Q: The target is a DUF3006 domain-containing protein from Bacillota, possibly a single domain of it: MKAVIDRWEGEYAVLDIQGKIANIKKDQIPPDAREGDVLVKKHGQWMVDRKSSEKIKQETDHLADELWED
The starting antibody Fv is: VH: EVQLVESGGGVVQPGRSLRLSCAASGFTFPNANMHWVRQAPGKGLEWVAVISYNGSEKYYADSVKGRFTISRDNSKSTLYLQMNNLRAEDTAVYYCARDRGDRSGSGRFVIEPIGYWGQGTLVTVSS VL: QSVLTQPPSVSAAPGQKVTISCSGSSSNIGFLQVSWYQQLPGTAPKLLIYDDDDRESGIPDRFSGSKSGTSATLGITGLQTGDEADYYCGTWDLSLEAEVFGGGTKLTVL

Structure prediction before any mutation:
């Protein structure tokens, strides 16, 4: 099960989990996580899923480049 | 001061219907998700349903799906529970409850702890 | 059916400490945050702890919460006779799309 960091609000990360919003305390989130990163929970800890996060970024960058061609 | 006052409980026969109301005051009613939670006599808490602040999303416990409908009228600061095809196992005190949350800017359902509870209204389903 | 598990009862003398456990699964406690509720005899439940370890306004600091893995714990120190109540853990379950509660723990202060 994966979550996406929607944004930061105060002491909380606002996570999108299966289309629902959960507010999770920042101290439970990896300190290197950024808005738009994909998180997974392994062994009771939130971790950045670098592969999924990088794939989403590459797809977004590619779509932006296509819009600016021509 | 937050106040939640339930009404509409009573004794009804199995198979009949009943509508509960919950009058809310002391907070901005359209900013909160609202819940029904019930407690059978001498038993623990059982969550029944939730409705989002604007009414766009509703979730139900499996035990009541298809028989109960949660609704709200934000202009009257009132939460409702329509209970159809009542069974003996629906006998309980029904609590109206407000979660701690605020409305979401995206309009999506926000998972929040239940924060404030009413005094409850008793529903007895007996032949 | 996926139910948070609590001991049915605990007891201790005034001034002592108790803990109440709440065991869940990866679809609830393991993913999301836990709340604790107090129900004094003949009254509606009242929120004590939310977001695993935050106390609701007006709740004294002798009530505390913690979580590890798929289990949560409510701690009560300096027990008073007024603490005799039923205590429930609660959280959302992602698989059921529902709020779930534990079965409740009756605290007796001897």
């Amino acid at each position: 099960m994966k979550a996406v960091i929607d944004r930061w609000e105060g002491e909380y990360a606002v996570l999108d989990i299966q289309g629902k919003i959960a507010n999770i305390k920042k101290d439970q989130i990896p300190p290197d996580a950024r808005e738009g990163d994909v998180l997974v929970k392994k062994h009771g800890q939130w971790m950045v899923d670098r592969k999924s996060s990088e794939k989403i970024k590459q797809e977004t960058d590619h779509l932006a480049d296509e819009l600016w061609e021509d | 001061e937050v106040q939640l006052v339930e009404s509409g409980g009573g004794v009804v026969q199995p198979g009949r219907s009943l509508r509960l109301s919950c009058a809310a005051s002391g907070f901005t009613f359209p900013n909160a998700n609202m819940h029904w939670v019930r407690q059978a006599p001498g038993k623990g808490l059982e969550w029944v349903a939730v409705i989002s602040y604007n009414g766009s999303e509703k979730y139900y416990a499996d035990s009541v799906k298809g028989r109960f409908t949660i609704s709200r009228d934000n202009s009257k600061s009132t939460l409702y529970l329509q209970m159809n095809n009542l069974r003996a196992e629906d006998t309980a005190v029904y609590y109206c409850a407000r979660d701690r949350g605020d409305r979401s800017g995206s309009g999506r359902f926000v998972i929040e702890p239940i924060g404030y509870w009413g005094q409850g209204t008793l529903v007895t389903v007996s032949s | 059916q996926s139910v948070l598990t609590q001991p049915p009862s605990v007891s201790a003398a005034p001034g002592q400490k108790v803990t109440i456990s709440c065991s869940g699964s990866s679809s609830n406690i393991g993913f999301l945050q836990v709340s604790w509720y107090q129900q004094l005899p003949g009254t509606a439940p009242k929120l004590l702890i939310y977001d695993d370890d935050d106390r609701e306004s007006g709740i004294p600091d002798r009530f505390s919460g913690s979580k590890s893995g798929t289990s949560a714990t409510l701690g009560i120190t300096g027990l008073q006779t007024g603490d005799e109540a039923d205590y429930y853990c609660g959280t959302w379950d992602l698989s059921l799309e529902a709020e779930v509660f534990g079965g409740g723990t009756k605290l007796t202060v001897l």
Where do they meet?

A: Mainly along the target's strands. Heavy CDR-H3 pairs backbone to backbone with target I21 and reaches D6, D16, K20 and N23, while the light chain covers target M1, K25, K41 and W46. Numbering is sequential along each chain. All structures and effects here come from comparing computed models, not from measurements.

Q: Heavy R108 forms salt bridges with target D6 and D16, and heavy F109 lies against K20, pairing backbones with I21. What do R108Y and F109N do?

A: They are predicted to impair binding severely, and the model cannot place the antibody reliably. Losing both a charge and an aromatic ring may be responsible. The start remains the current lead.

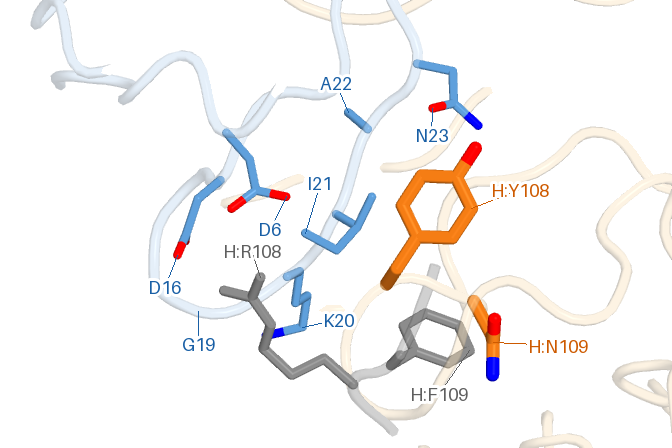
Heavy R108Y and F109N, overlaid on the earlier pose, with old side chains gray, new ones orange and target residues including D6, D16, K20 and I21 blue. The close-ups each come from a single predicted structure, whose polar contacts are dashed; the text goes by what most predictions agree on, which may be fewer bonds.

Q: Heavy Y53, in CDR-H2, and S106, in CDR-H3, have no lasting contacts. What about Y53S with S106D?

A: Computed binding goes up, and both are kept. D106 forms a salt bridge with target R7, despite lying near acidic D6, and heavy R103 settles against target Y12 and N23. Two light-chain hydrogen bonds to target K25 disappear. A better-anchored loop is plausible, though neither replacement is isolated.

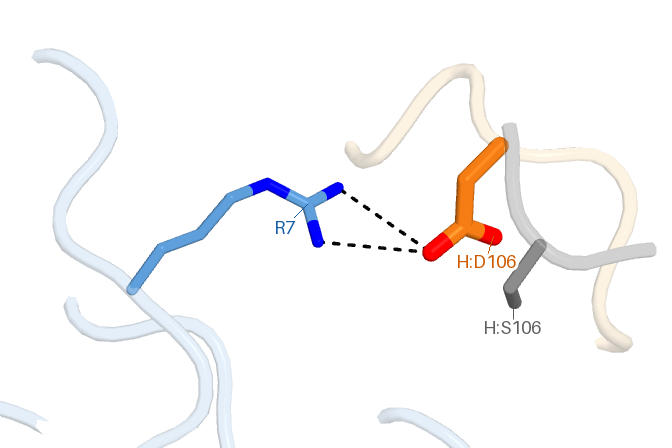
Heavy S106D with target R7.

Q: Heavy D102, in CDR-H3, also lacks a stable partner. How does D102I fare?

A: It is computed to be favorable and joins the current lead. I102 finds no partner either, and heavy S104 loses a hydrogen bond to target R7, so contacts don't explain the gain.

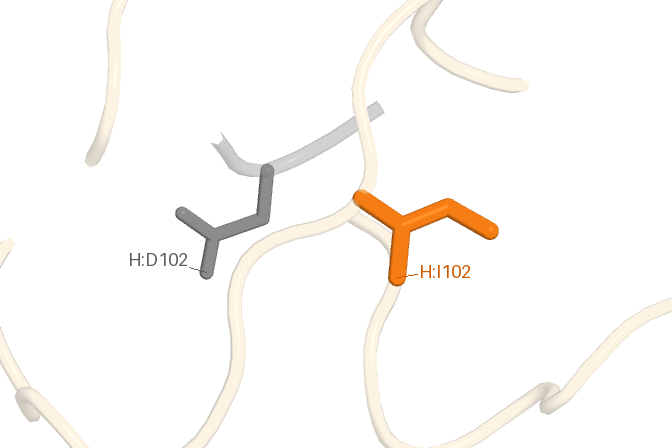
Heavy D102I, with no target residue close enough to draw.

Q: And light S95I with E99D, at CDR-L3 positions without regular contacts?

A: The pair is predicted to improve binding and is carried forward. I95 rests against target M1, while D99 stays unengaged. Added nonpolar contact may help, but the credit cannot be divided.

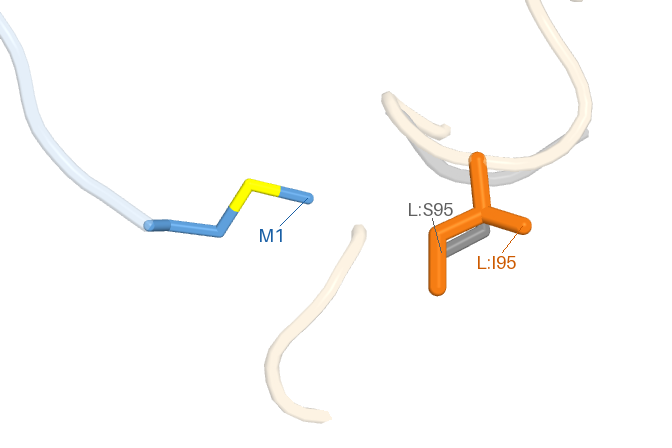
Light S95I with target M1.

Q: Heavy F109 still lies along target K20 and I21, and light G30, in CDR-L1, grazes K41. What follows from F109R with G30D?

A: Computed binding goes down sharply, so both are dropped. R109 keeps the old contacts, and D30's backbone hydrogen-bonds to target K41. Placing arginine beside a lysine, or losing glycine's flexibility, might be costly.

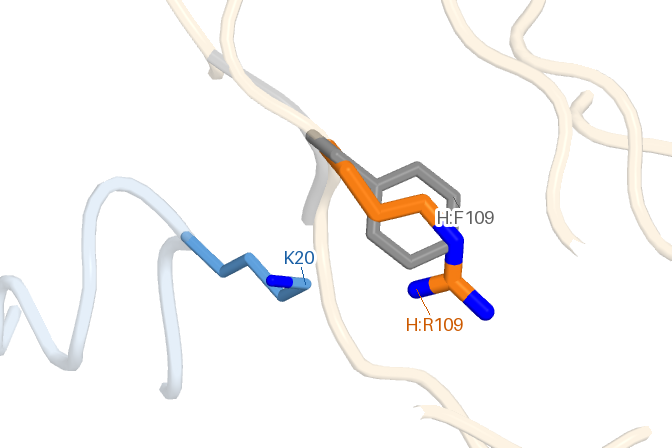
Heavy F109R with target K20.

Q: Heavy R103 touches target Y12 and hydrogen-bonds to N23, while light D54, in CDR-L2, forms a salt bridge with K25. What about R103K with D54L?

A: This step is computed to be unfavorable and is discarded. Neither new residue holds on to the target, and the antibody sits differently. Either loss could matter.

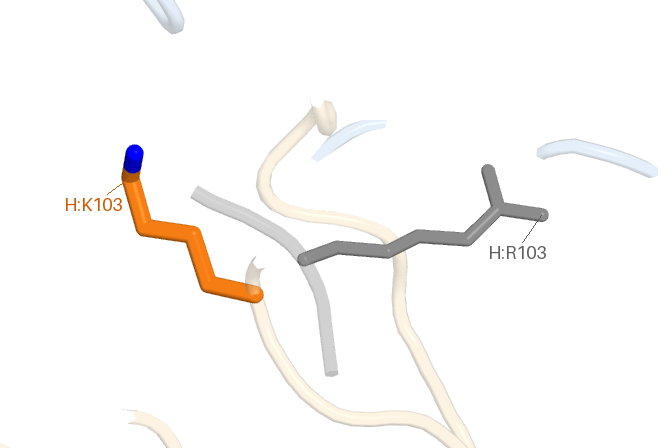
Heavy R103K, with the old binder overlaid on the new pose and no target residue close enough to draw.

Q: And heavy R103K alone, at that contact with target Y12 and N23?

A: It is predicted to impair binding, so arginine stays. The lysine loses those contacts, the pose shifts, and light W92 leaves target K20. Charge alone seems insufficient; arginine's flat, hydrogen-bonding tip probably matters.

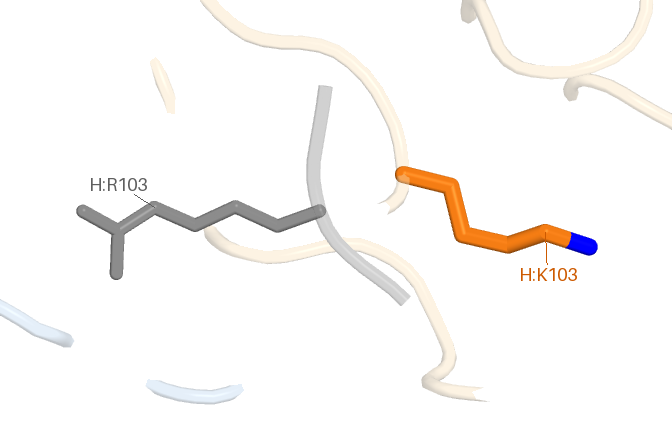
Heavy R103K alone, with the old binder overlaid on the new pose and no target residue within drawing range.

Q: Light F31 nestles among target M1, K2, I17, K41 and W46, and light L94 touches M1 and I17. What if F31Y and L94Y come together?

A: Computed binding goes down steeply, and neither is retained. In a different pose, Y31 meets target M1, K2 and V40, and Y94 only M1. This largely nonpolar patch may lack room for extra bulk or hydroxyls.

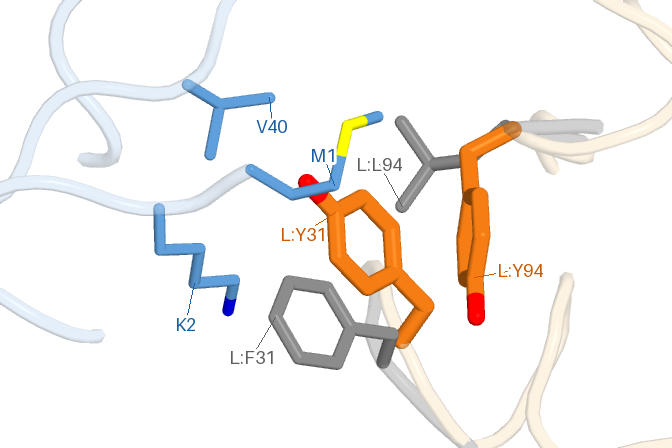
Light F31Y and L94Y with target M1, K2 and V40, the old binder overlaid on the new pose.

Q: Heavy G101, in CDR-H3, makes no consistent contact. What does G101K do?

A: Computed binding is essentially unchanged, as is the current lead. K101 stays unengaged, while heavy R103 trades its packing on target Y12 and N23 for a salt bridge with E9, perhaps an even exchange.

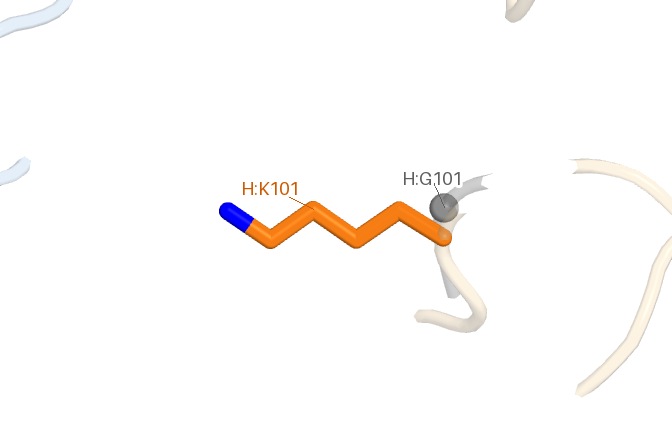
Heavy G101K, with no target residue near enough to show.

Q: Heavy D106 pairs with target R7, and light F31 occupies the patch around M1 and W46. How about D106I with F31R?

A: The combination is computed to be strongly unfavorable and is set aside. I106 loses the salt bridge, R31 retains only target M1 and W46, and heavy R108 releases D6. Both anchoring regions probably suffer.

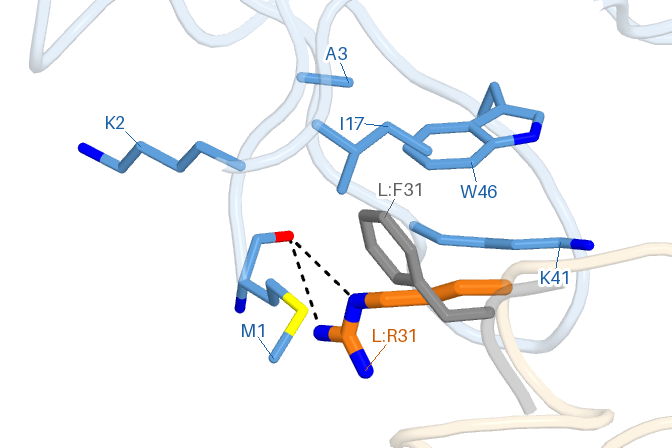
Light F31R with target residues including M1, I17, K41 and W46.

Q: Back at heavy G101, which has no steady partner, what about G101F?

A: Computed binding goes up, making this the current lead. F101 has no steady partner either. It might support the loop's shape in a way lysine does not, but the contacts offer no explanation.

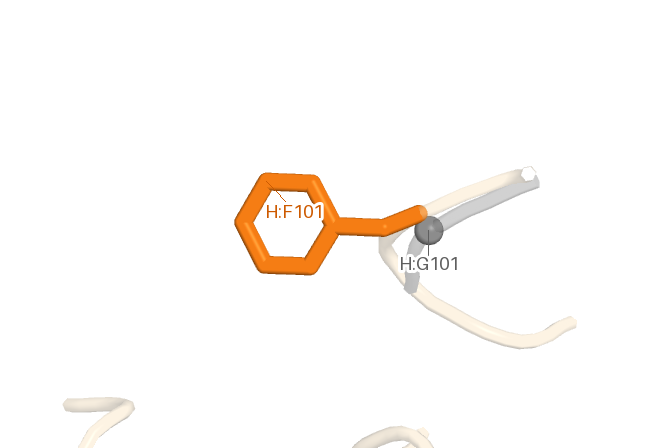
Heavy G101F, with no target residue within drawing range.

Q: Light G30's backbone hydrogen-bonds to target K41. What happens with G30W?

A: The replacement is predicted to impair binding, so glycine remains. Tryptophan keeps the bond and adds packing against K41, yet this loop may simply prefer a small, flexible residue.

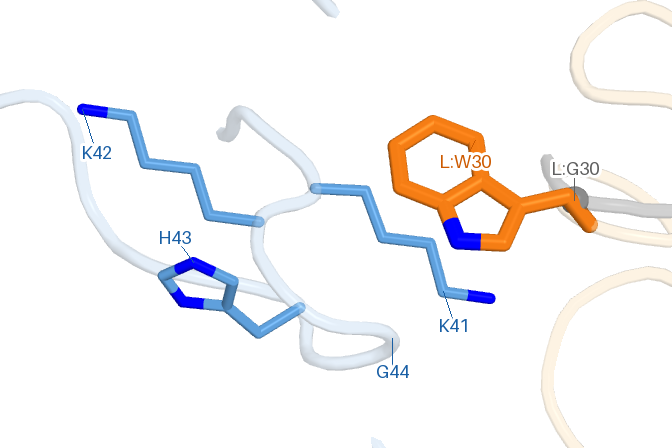
Light G30W with target K41, K42, H43 and G44.

Q: Light D54 has its salt bridge to target K25. What does D54H do?

A: Computed binding holds about level, and the current lead stands. Histidine leans against K25 instead, suggesting that this charge pair is replaceable.

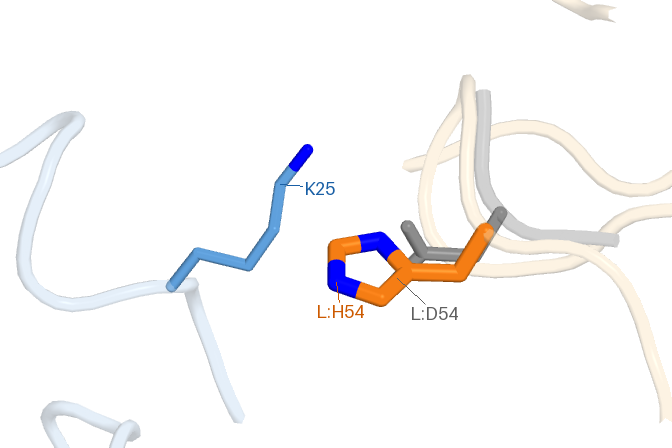
Light D54H with target K25.

Q: Heavy F109 sits by target K20 and I21, and light D51 hydrogen-bonds to Y12. What about F109Y with D51Q?

A: Together they are predicted to impair binding greatly, and are not adopted. The pose shifts: Y109 meets target P30 and V48, while Q51 brushes R50 and K51. Either could have upset the original strand pairing.

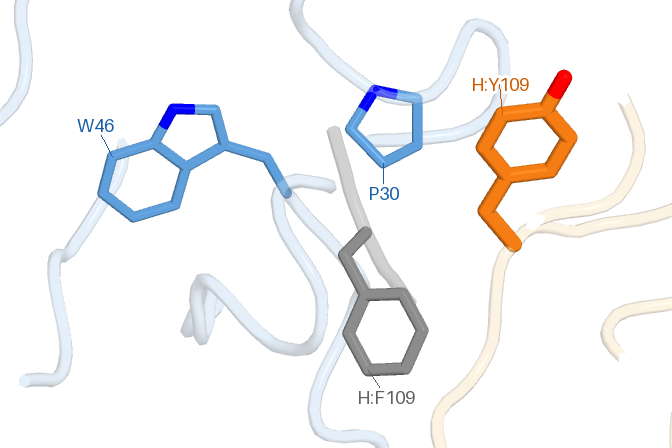
Heavy F109Y with target P30 and W46, the old binder overlaid on the new pose.

Q: Heavy R103 now rests against target N23. How does R103Y fare?

A: It is computed to be highly unfavorable and is rejected. Tyrosine only skims target E9, the pose moves, and heavy S104 and D106 both lose target R7. As with lysine, the result suggests that arginine helps position the loop.

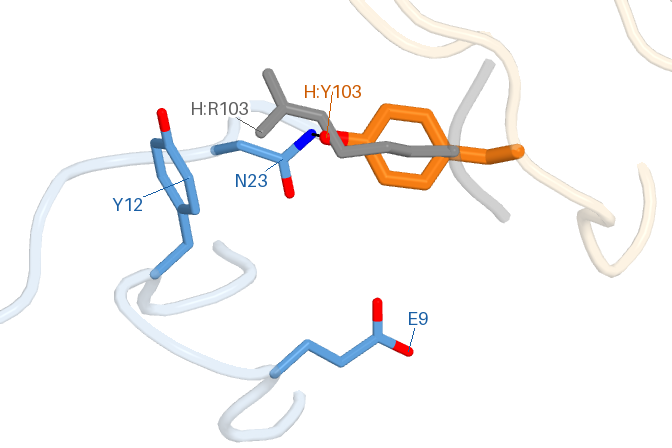
Heavy R103Y with target E9, Y12 and N23.

Q: Light D53, in CDR-L2, also forms a salt bridge with target K25. And D53E?

A: The predicted effect on binding is negligible, so D53 stays. The longer side chain loses the bridge, perhaps cheaply because light D54 is still there.

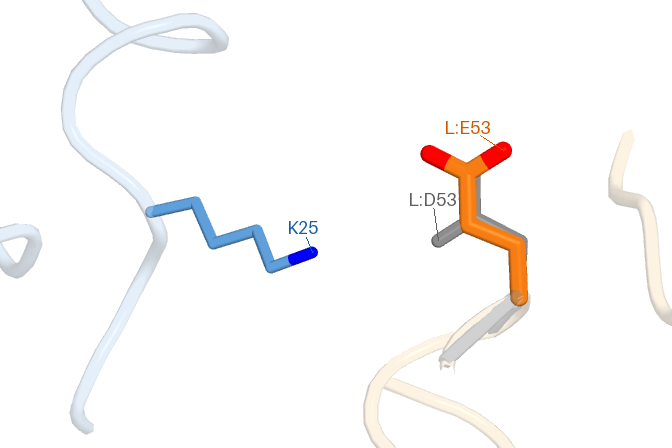
Light D53E with target K25.

Q: Light F31 contacts target M1, K2, I17, K41 and W46. What does F31E do on its own?

A: Computed binding goes down drastically, and phenylalanine is kept. Glutamate touches only M1. Despite the nearby lysines, this patch appears to want a nonpolar ring.

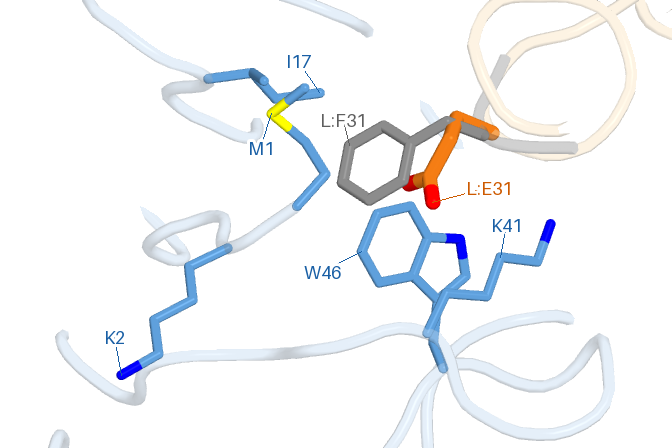
Light F31E with target M1, K2, I17, K41 and W46.

Q: Which design comes out best?

A: The one with heavy Y53S, G101F, D102I and S106D plus light S95I and E99D, predicted to bind far better than the start, with a confidently modelled interface: VH: EVQLVESGGGVVQPGRSLRLSCAASGFTFPNANMHWVRQAPGKGLEWVAVISSNGSEKYYADSVKGRFTISRDNSKSTLYLQMNNLRAEDTAVYYCARDRFIRSGDGRFVIEPIGYWGQGTLVTVSS VL: QSVLTQPPSVSAAPGQKVTISCSGSSSNIGFLQVSWYQQLPGTAPKLLIYDDDDRESGIPDRFSGSKSGTSATLGITGLQTGDEADYYCGTWDLILEADVFGGGTKLTVL

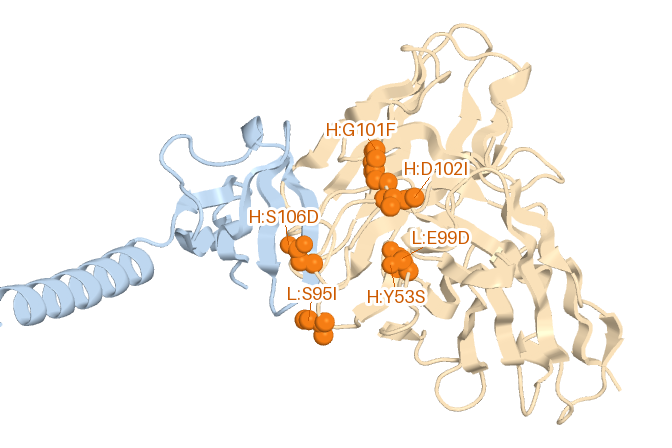
The final complex, with the target pale blue, the binder pale orange and side chains differing from the start as orange spheres.

Q: What does this target want from a binder?

A: The predictions favor CDR-H3 pairing its backbone with target I21, with heavy R103 against N23, acidic D106 facing R7, basic R108 bridging D6 and D16, and aromatic F109 along K20. Evidence for the last three comes only from paired replacements. They also favor hydrophobic residues at heavy 101 and 102, although neither contacts the target steadily.

In the light chain, they favor phenylalanine at 31, against target M1, I17 and W46, with glycine beside it at 30. Positions 53 and 54, facing target K25, appear more forgiving. Avoid charge at light 31, bulk at light 30, and lysine or tyrosine at heavy 103.